The binder covered a patch of helices and loops on the CcgAII protein from Alcanivoracaceae, a surface that mixes aromatic side chains with cysteines and acidic residues. All structures and binding effects described here were computed, and none were measured.

Target sequence: MSDSIHATVPETIAANVQHLANSAQHGCGCSYEIYQDTFSQRVDALLATTEDSTAKAAILNVAREFDYVTRAELSAMREDWMDDGACRHGLDPDCCPLGCGDL

Starting binder, a 122-residue nanobody (VHH): EVQLVESGGGLVQPGGSLRLSCAASGFTTPPLQMAWYRQAPGKGRELVAGIIGNYFTNYADSVKGRFTISRDNAKNTLYLQMNSLRPEDTAVYYCAADTRYRSSSGGEYHYWGQGTLVTVSS

Here is the predicted structure of the unmutated complex.
């Protein structure tokens, strides 16, 4: 591992996280909740395969710029959305694939 | 008190560009959703572009590829870059925001600005 490789690690991290965000956005259709859930799951998977704590912190810092949330944060957000008429999955009831419309 | 104040509208020739700004104040944290709507004379208000969180955006088909929505949470400001403007883009443009997620079926945005006029005319 050379210093030039280490000097590009943050750029490689940022590019990887951005690719995860782009992929999640293209795969989710019109649903922000599916985007955020999918992207955050993929970030969690990336963190699970990353042993270096400095690299983990860099991944998290970049991921927050693309709306990364932890599982706990996501659960709390979805409970609030149900109070505002969104379904349990944090989606518009009319767009929910699990049939939560017209609650 | 929450306020949304639009600026940057004006008269521009077809093919021209404008950048709209919406200064948001009174929010304790950046609102989750922000959007630009427009209303041409005698027509209903329509969504132009929306942003949820920091990254997730959507656009009306009529403006895709020409308009770009963005936000700066440090300045609490929403932007709309409008390129390749056409006469049919003439409208009053409104900034909208909500602190909670609202789908199109779940209700209207809670906060609205006063609007800024964009006129595209040769």
């Amino acid at each position: 591992m050379s210093d030039s490789i280490h000097a590009t690690v943050p750029e490689t991290i940022a590019a990887n996280v951005q690719h995860l965000a782009n992929s999640a956005q293209h795969g989710c259709g019109c649903s922000y909740e599916i985007y955020q859930d999918t992207f955050s799951q993929r970030v969690d998977a990336l963190l699970a395969t990353t042993e270096d704590s400095t690299a983990k912190a860099a991944i998290l810092n970049v991921a927050r710029e693309f709306d990364y949330v932890t599982r706990a944060e996501l659960s709390a957000m979805r409970e609030d959305w149900m109070d505002d008429g969104a379904c349990r999955h944090g989606l518009d009831p009319d767009c929910c694939p699990l049939g939560c419309g017209d609650l | 008190e929450v306020q949304l104040v639009e600026s940057g509208g004006g008269l521009v020739q077809p093919g021209g560009s404008l950048r709209l700004s919406c200064a948001a104040s009174g929010f304790t944290t950046p609102p989750l959703q922000m959007a630009w709507y427009r209303q041409a004379p005698g027509k209903g208000r329509e969504l132009v572009a929306g942003i949820i969180g920091n990254y997730f955006t959507n656009y009306a088909d009529s403006v895709k590829g020409r308009f770009t929505i963005s936000r700066d949470n440090a300045k609490n400001t929403l932007y709309l870059q409008m390129n390749s403007l056409r006469p049919e883009d003439t409208a009053v443009y409104y900034c909208a925001a909500d602190t909670r997620y609202r789908s199109s079926s779940g209700g209207e945005y809670h906060y609205w600005g006063q609007g800024t006029l964009v006129t595209v005319s040769s």

Residues are numbered sequentially along each chain, not by an antibody scheme. At the start, CDR2 supplied much of the interface. Binder Y55 lay against target A21, Q25, Y35 and F66, and binder F56 against target Q25, C28, C30, S31, Y32 and Y35. Binder I52 touched target Y32, and binder N54 hydrogen-bonded to target D67. In CDR3, R100 formed a salt bridge with target D84, and Y101 rested on target W81. Each variant was compared with the baseline, meaning the best design up to that point.

The first variant combined F56→G with S105→I, and predicted binding was weaker. No reliable pose emerged. Glycine removed the ring that had rested between target Q25 and Y35, whereas binder S105 had held no steady contact. The lost ring was the likelier cause, though the changes were not separated. The starting design remained the baseline.

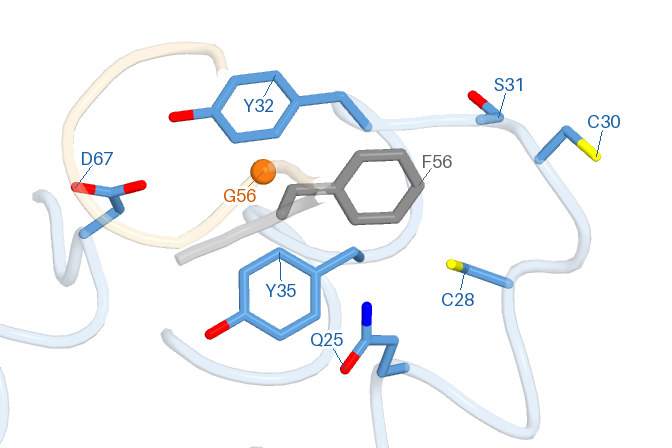
F56→G near target Q25, C30, Y32 and Y35, with the old side chain in gray, the new one in orange and target residues in blue. These views use one predicted model apiece and draw its polar contacts as dashes; only those that persist from model to model count as bonds in the text.

Y101→R with S105→Y gave a better predicted binder. Where the tyrosine at 101 had leaned on target W81, arginine formed salt bridges with target E33 and D92, a plausible match of positive charge to an acidic surface. Binder Y105 only grazed target D92 and D94. The pose shifted, and binder R100 lost its hold on target D84. Both changes entered the baseline.

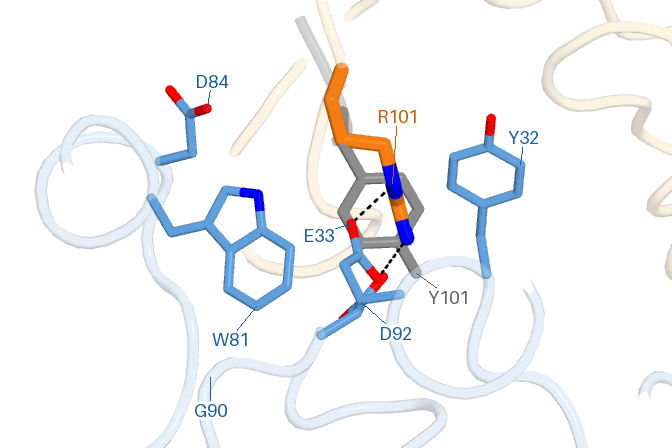
Y101→R with target E33, W81, D84 and D92.

With G53→R and Y55→K, predicted binding was far weaker, and the binder could not be placed with confidence. Binder G53 had sat close to target Y32 and D67, perhaps leaving little room for arginine. At 55, a flexible, charged lysine probably could not replace the ring that had lain against target Y35 and F66. Neither change was kept.

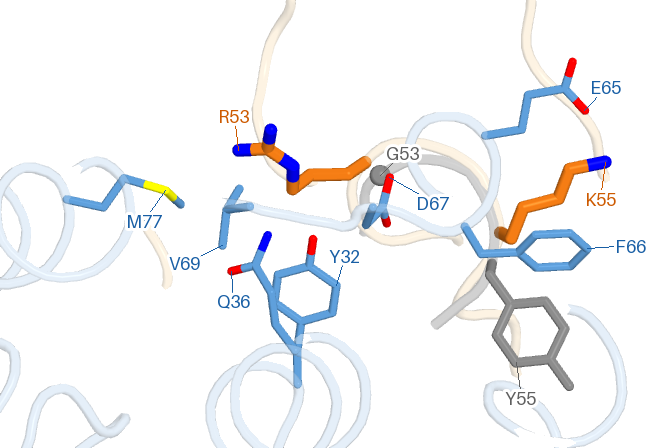
Y55→K and G53→R with target Y32, E65, F66 and D67.

Pairing S103→R with S104→V weakened predicted binding. Binder S104 had made a backbone hydrogen bond to target D92, but valine held no steady contact, and binder R103 merely brushed target C30 and D92. New contacts elsewhere, from binder L32 to target Y32 and from binder R100 and R101 to target D84, evidently did not compensate. The baseline stood.

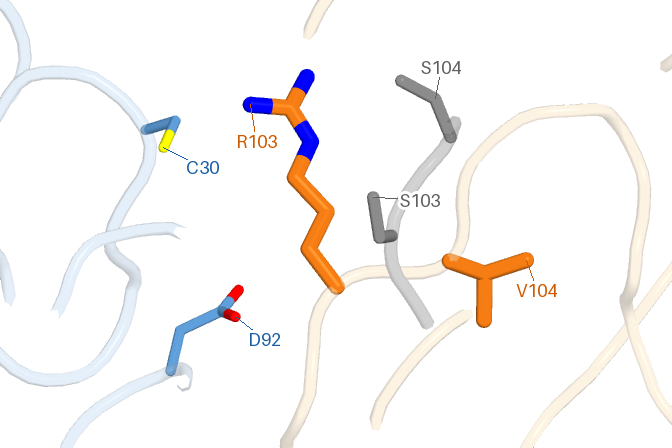
S103→R and S104→V near target C30 and D92, with the old binder laid onto the new pose.

The variant carrying Y55→H and F56→L was a far poorer predicted binder and was dropped. It had no dependable pose from which to read new contacts. The original rings had both touched target Q25 and Y35, and shrinking them together probably removed too much of the close fit in CDR2.

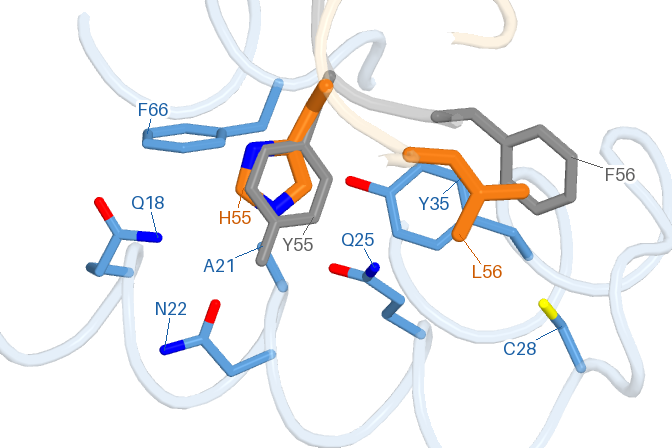
Y55→H and F56→L with target A21, N22, Q25, Y35 and F66.

After F56→I and S104→H, predicted binding was weaker. Isoleucine still reached target Q25, Y32 and Y35 but lost C30 and S31, and the hydrogen bond from binder position 104 to target D92 disappeared. The binder shifted, bringing its L32 onto target Y32 and its R101 onto target M77. Either loss could have mattered, and both changes were discarded.

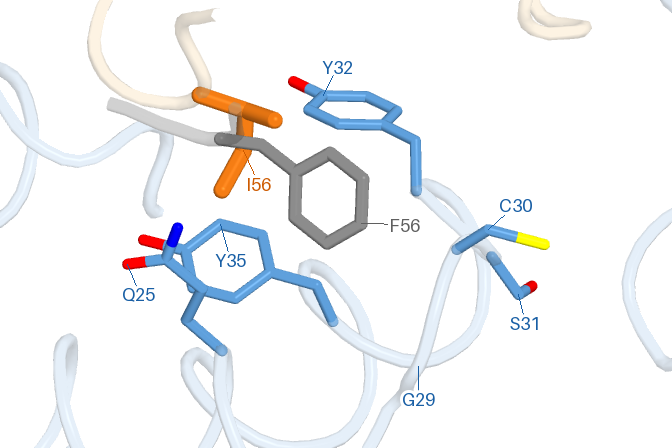
F56→I with target Q25, C30, S31, Y32 and Y35.

R101→K together with Y105→N made a poorer predicted binder, leaving the baseline as it was. In a shifted pose, lysine only skimmed target W81, and the salt bridges to target E33 and D92 were gone. Asparagine lost the tyrosine's faint contacts with target D92 and D94. Charge alone seemed insufficient at 101, perhaps because arginine's broad guanidinium group spans neighboring carboxylates more easily than lysine's amine.

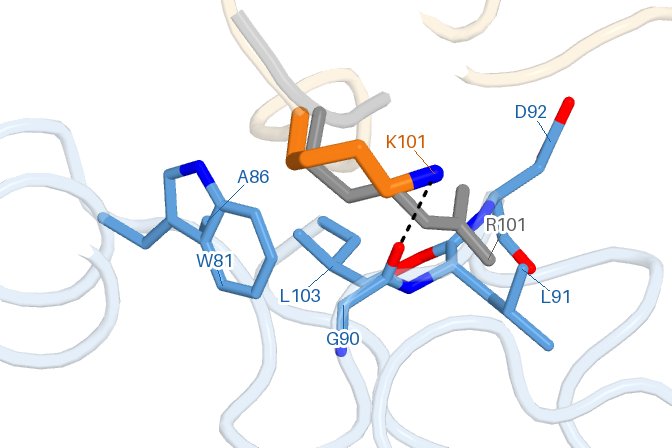
R101→K near target W81 and D92, with the old binder superimposed on the new pose.

Predicted binding was weaker with I52→Y and Y105→N. Tyrosine at 52 touched target Y32 just as isoleucine had, so the added bulk found no new partner. Binder N105 again had no steady contact, although binder S103 gained a backbone hydrogen bond to target D92. These small differences did not clearly explain the result, and the variant was set aside.

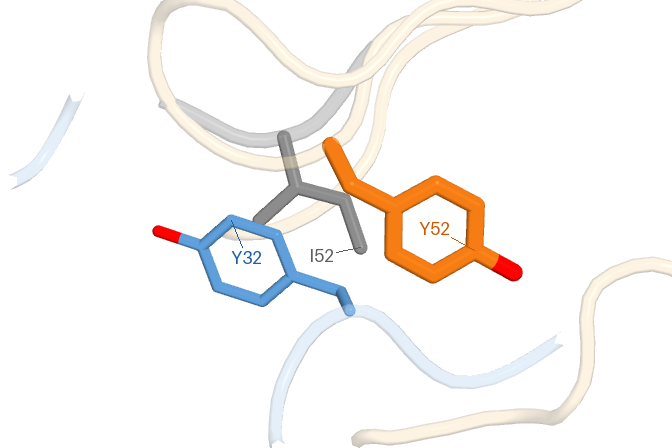
I52→Y beside target Y32.

Next came N54→R with S104→N, which weakened predicted binding. Arginine kept the backbone hydrogen bond to target D67 and added a salt bridge with target E65. Asparagine at 104, however, lost the bond to target D92. That loss may have outweighed the new charge pair, and neither change was carried forward.

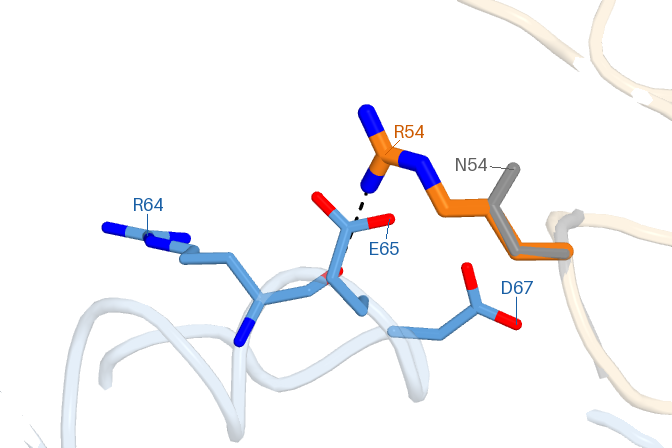
N54→R with target R64, E65 and D67.

On its own, F56→V produced a poorer predicted binder, with no reliable pose. Here the effect belonged to position 56 alone. Valine is hydrophobic but short and branched, and it probably could not cover the surface that phenylalanine had spanned across target Q25, C30, S31, Y32 and Y35. The baseline kept F56.

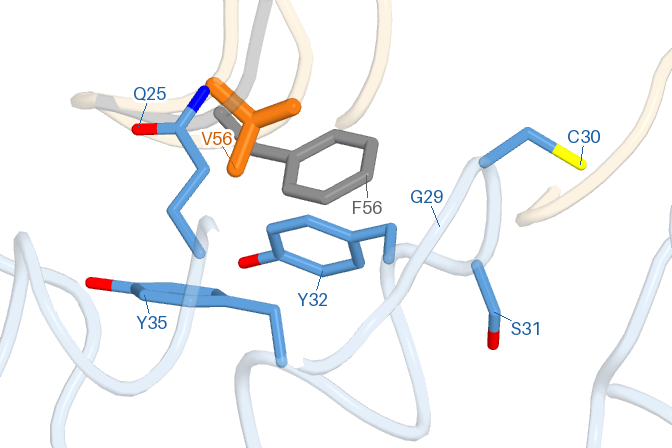
F56→V with target Q25, C30, S31, Y32 and Y35.

With R100→K and S104→L, predicted binding was stronger. Leucine retained the backbone hydrogen bond to target D92, added one to D94 and settled against target C30 and C95, whose sulfur-bearing side chains suit a nonpolar neighbor. Its extra reach may explain why it engaged where valine had not. Binder R101 and Y105 also made closer contact with target D92 and D94, respectively. Binder K100 only grazed target D84, so leucine was the likelier contributor. Both changes joined the baseline.

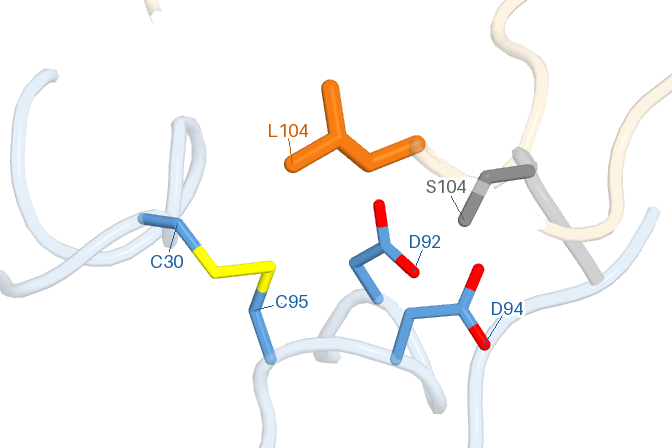
S104→L with target C30, D92, D94 and C95.

F56→L and Y105→F left predicted binding far weaker. Leucine held target Q25, Y32 and Y35 but let go of C28, C30 and S31. Binder Y105 had rested on target D94 and made a backbone hydrogen bond to it, while phenylalanine did neither. Binder L104 also lost its bond to target D92, although binder L32 gained contact with target Y32. These conservative-looking changes thus loosened both CDR2 and CDR3 in the model, and were rejected.

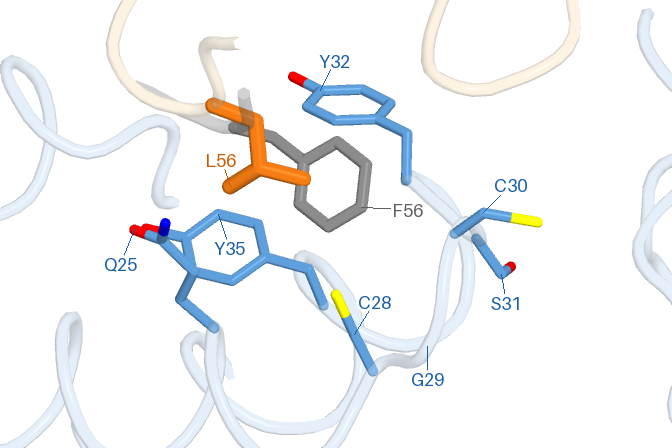
F56→L with target Q25, C28, C30, S31, Y32 and Y35.

Combining I52→V with L104→R yielded a far poorer predicted binder. Valine preserved the contact with target Y32. Arginine only brushed target C30, C95, D92 and D94, where leucine had fitted closely and made backbone hydrogen bonds. Despite the nearby acids, this spot seemed to suit a nonpolar side chain, though a cost from valine could not be excluded. The baseline was unchanged.

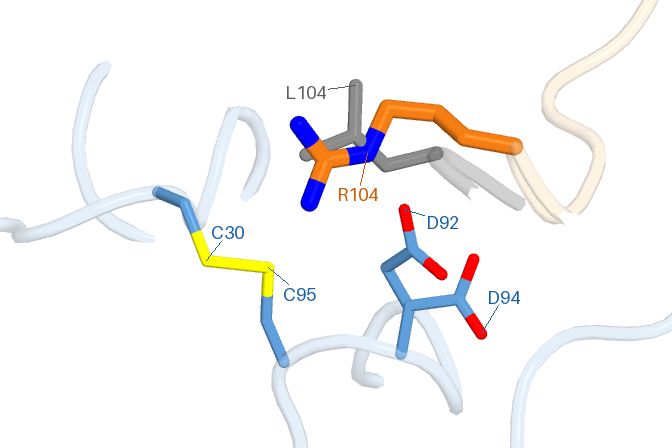
L104→R with target C30, D92, D94 and C95.

For N54→K with Y55→N, predicted binding was weaker. Lysine formed a salt bridge with target E65, as arginine had earlier. The small, polar asparagine made only glancing contacts in place of the tyrosine's fit against target A21, Q25, Y35 and F66. Farther away, binder R101 lost close contact with target D92, and binder L104 with target C30. The added salt bridge apparently could not make up for the ring, and the pair was dropped.

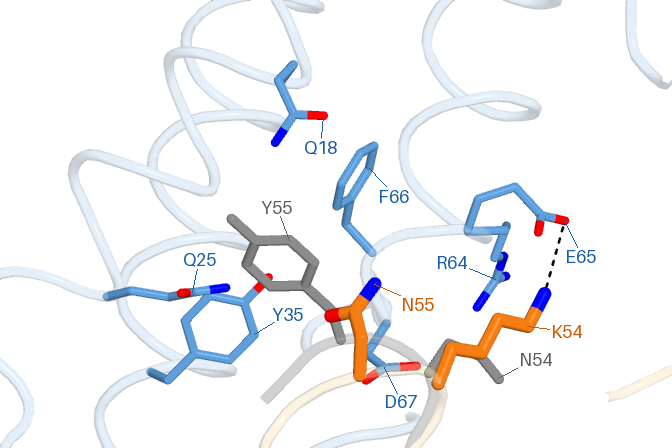
Y55→N and N54→K with target Q25, Y35, E65, F66 and D67.

The single change S103→R strengthened predicted binding and was kept. Serine had hydrogen-bonded to target D94, whereas arginine lay along target P93 and D94 and formed a salt bridge with the latter. The same change had appeared in a poorer predicted binder alongside S104→V. Either valine caused that earlier result, or arginine needed the loop arrangement that came with binder L104.

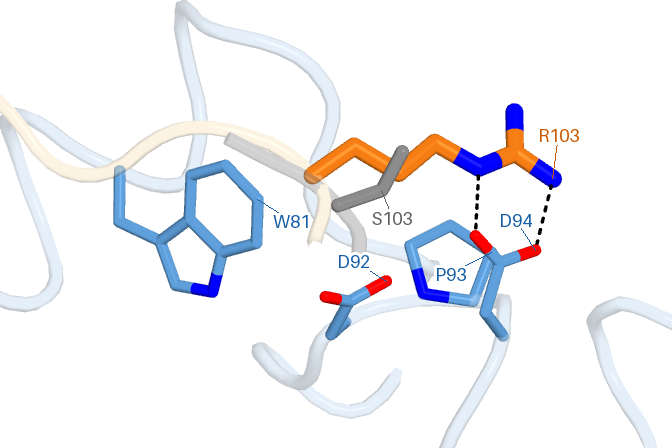
S103→R with target W81, D92, P93 and D94.

The variant with L32→F and R101→Y was a far poorer predicted binder. In CDR1, phenylalanine pressed against target Y32 and M77, which leucine had hardly reached. Tyrosine at 101 kept contact with target Y32 and W81 and hydrogen-bonded to E33, but the salt bridges to target E33 and D92 were lost. Binder R103 switched its salt bridge from target D94 to E33, and binder L104 left target C30. Losing the charge at 101 probably unsettled CDR3, and neither change was adopted.

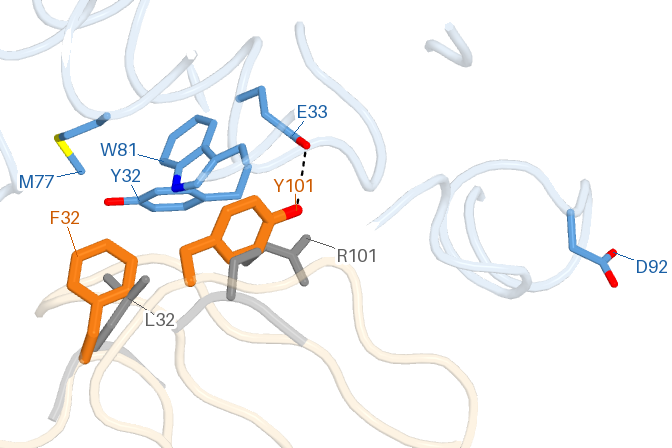
R101→Y and L32→F with target Y32, E33, M77, W81 and D92.

The best design overall carried R100→K, Y101→R, S103→R, S104→L and S105→Y, all in CDR3. It was a far better predicted binder than the starting nanobody, with an interface modelled at moderate confidence.

Final sequence: EVQLVESGGGLVQPGGSLRLSCAASGFTTPPLQMAWYRQAPGKGRELVAGIIGNYFTNYADSVKGRFTISRDNAKNTLYLQMNSLRPEDTAVYYCAADTKRRRLYGGEYHYWGQGTLVTVSS

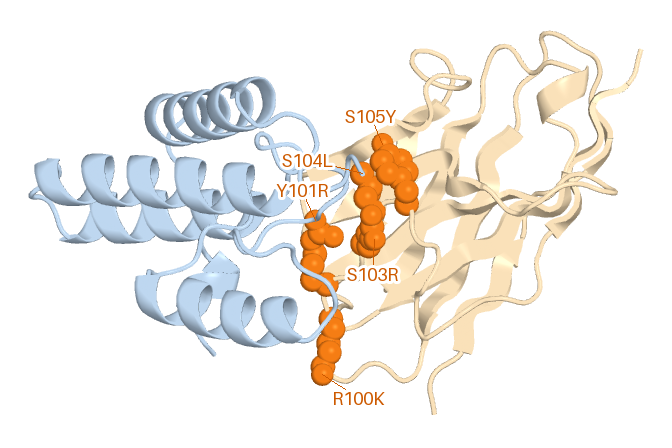
The whole final complex, with the target in pale blue, the binder in pale orange and side chains that differ from the start as orange spheres.

Against this target, the predictions favored an aromatic CDR2 and an arginine-rich CDR3. In CDR2, Y55 covered target A21, Q25, Y35 and F66, while F56 reached from target Y32 and Y35 to the loop holding C28, C30 and S31. Binder I52 and N54 supported them at target Y32 and D67. In CDR3, R101 bridged target E33 and D92, R102 paired with target D84, and R103 with target D94. Next to these, the favored residues were a nonpolar leucine at 104, against target C30 with its backbone bonded to D92, and a tyrosine at 105, against target D94.

The predictions argued against smaller side chains at binder positions 55 and 56, lysine or tyrosine at 101, and replacements at 104 that gave up the backbone bond to target D92. Extra bulk at binder 32 or 52 and a salt bridge from 54 brought no net predicted gain in the pairs tried. Only F56 and R103 were supported by single changes, so the other preferences remained inferences from paired changes and their contacts.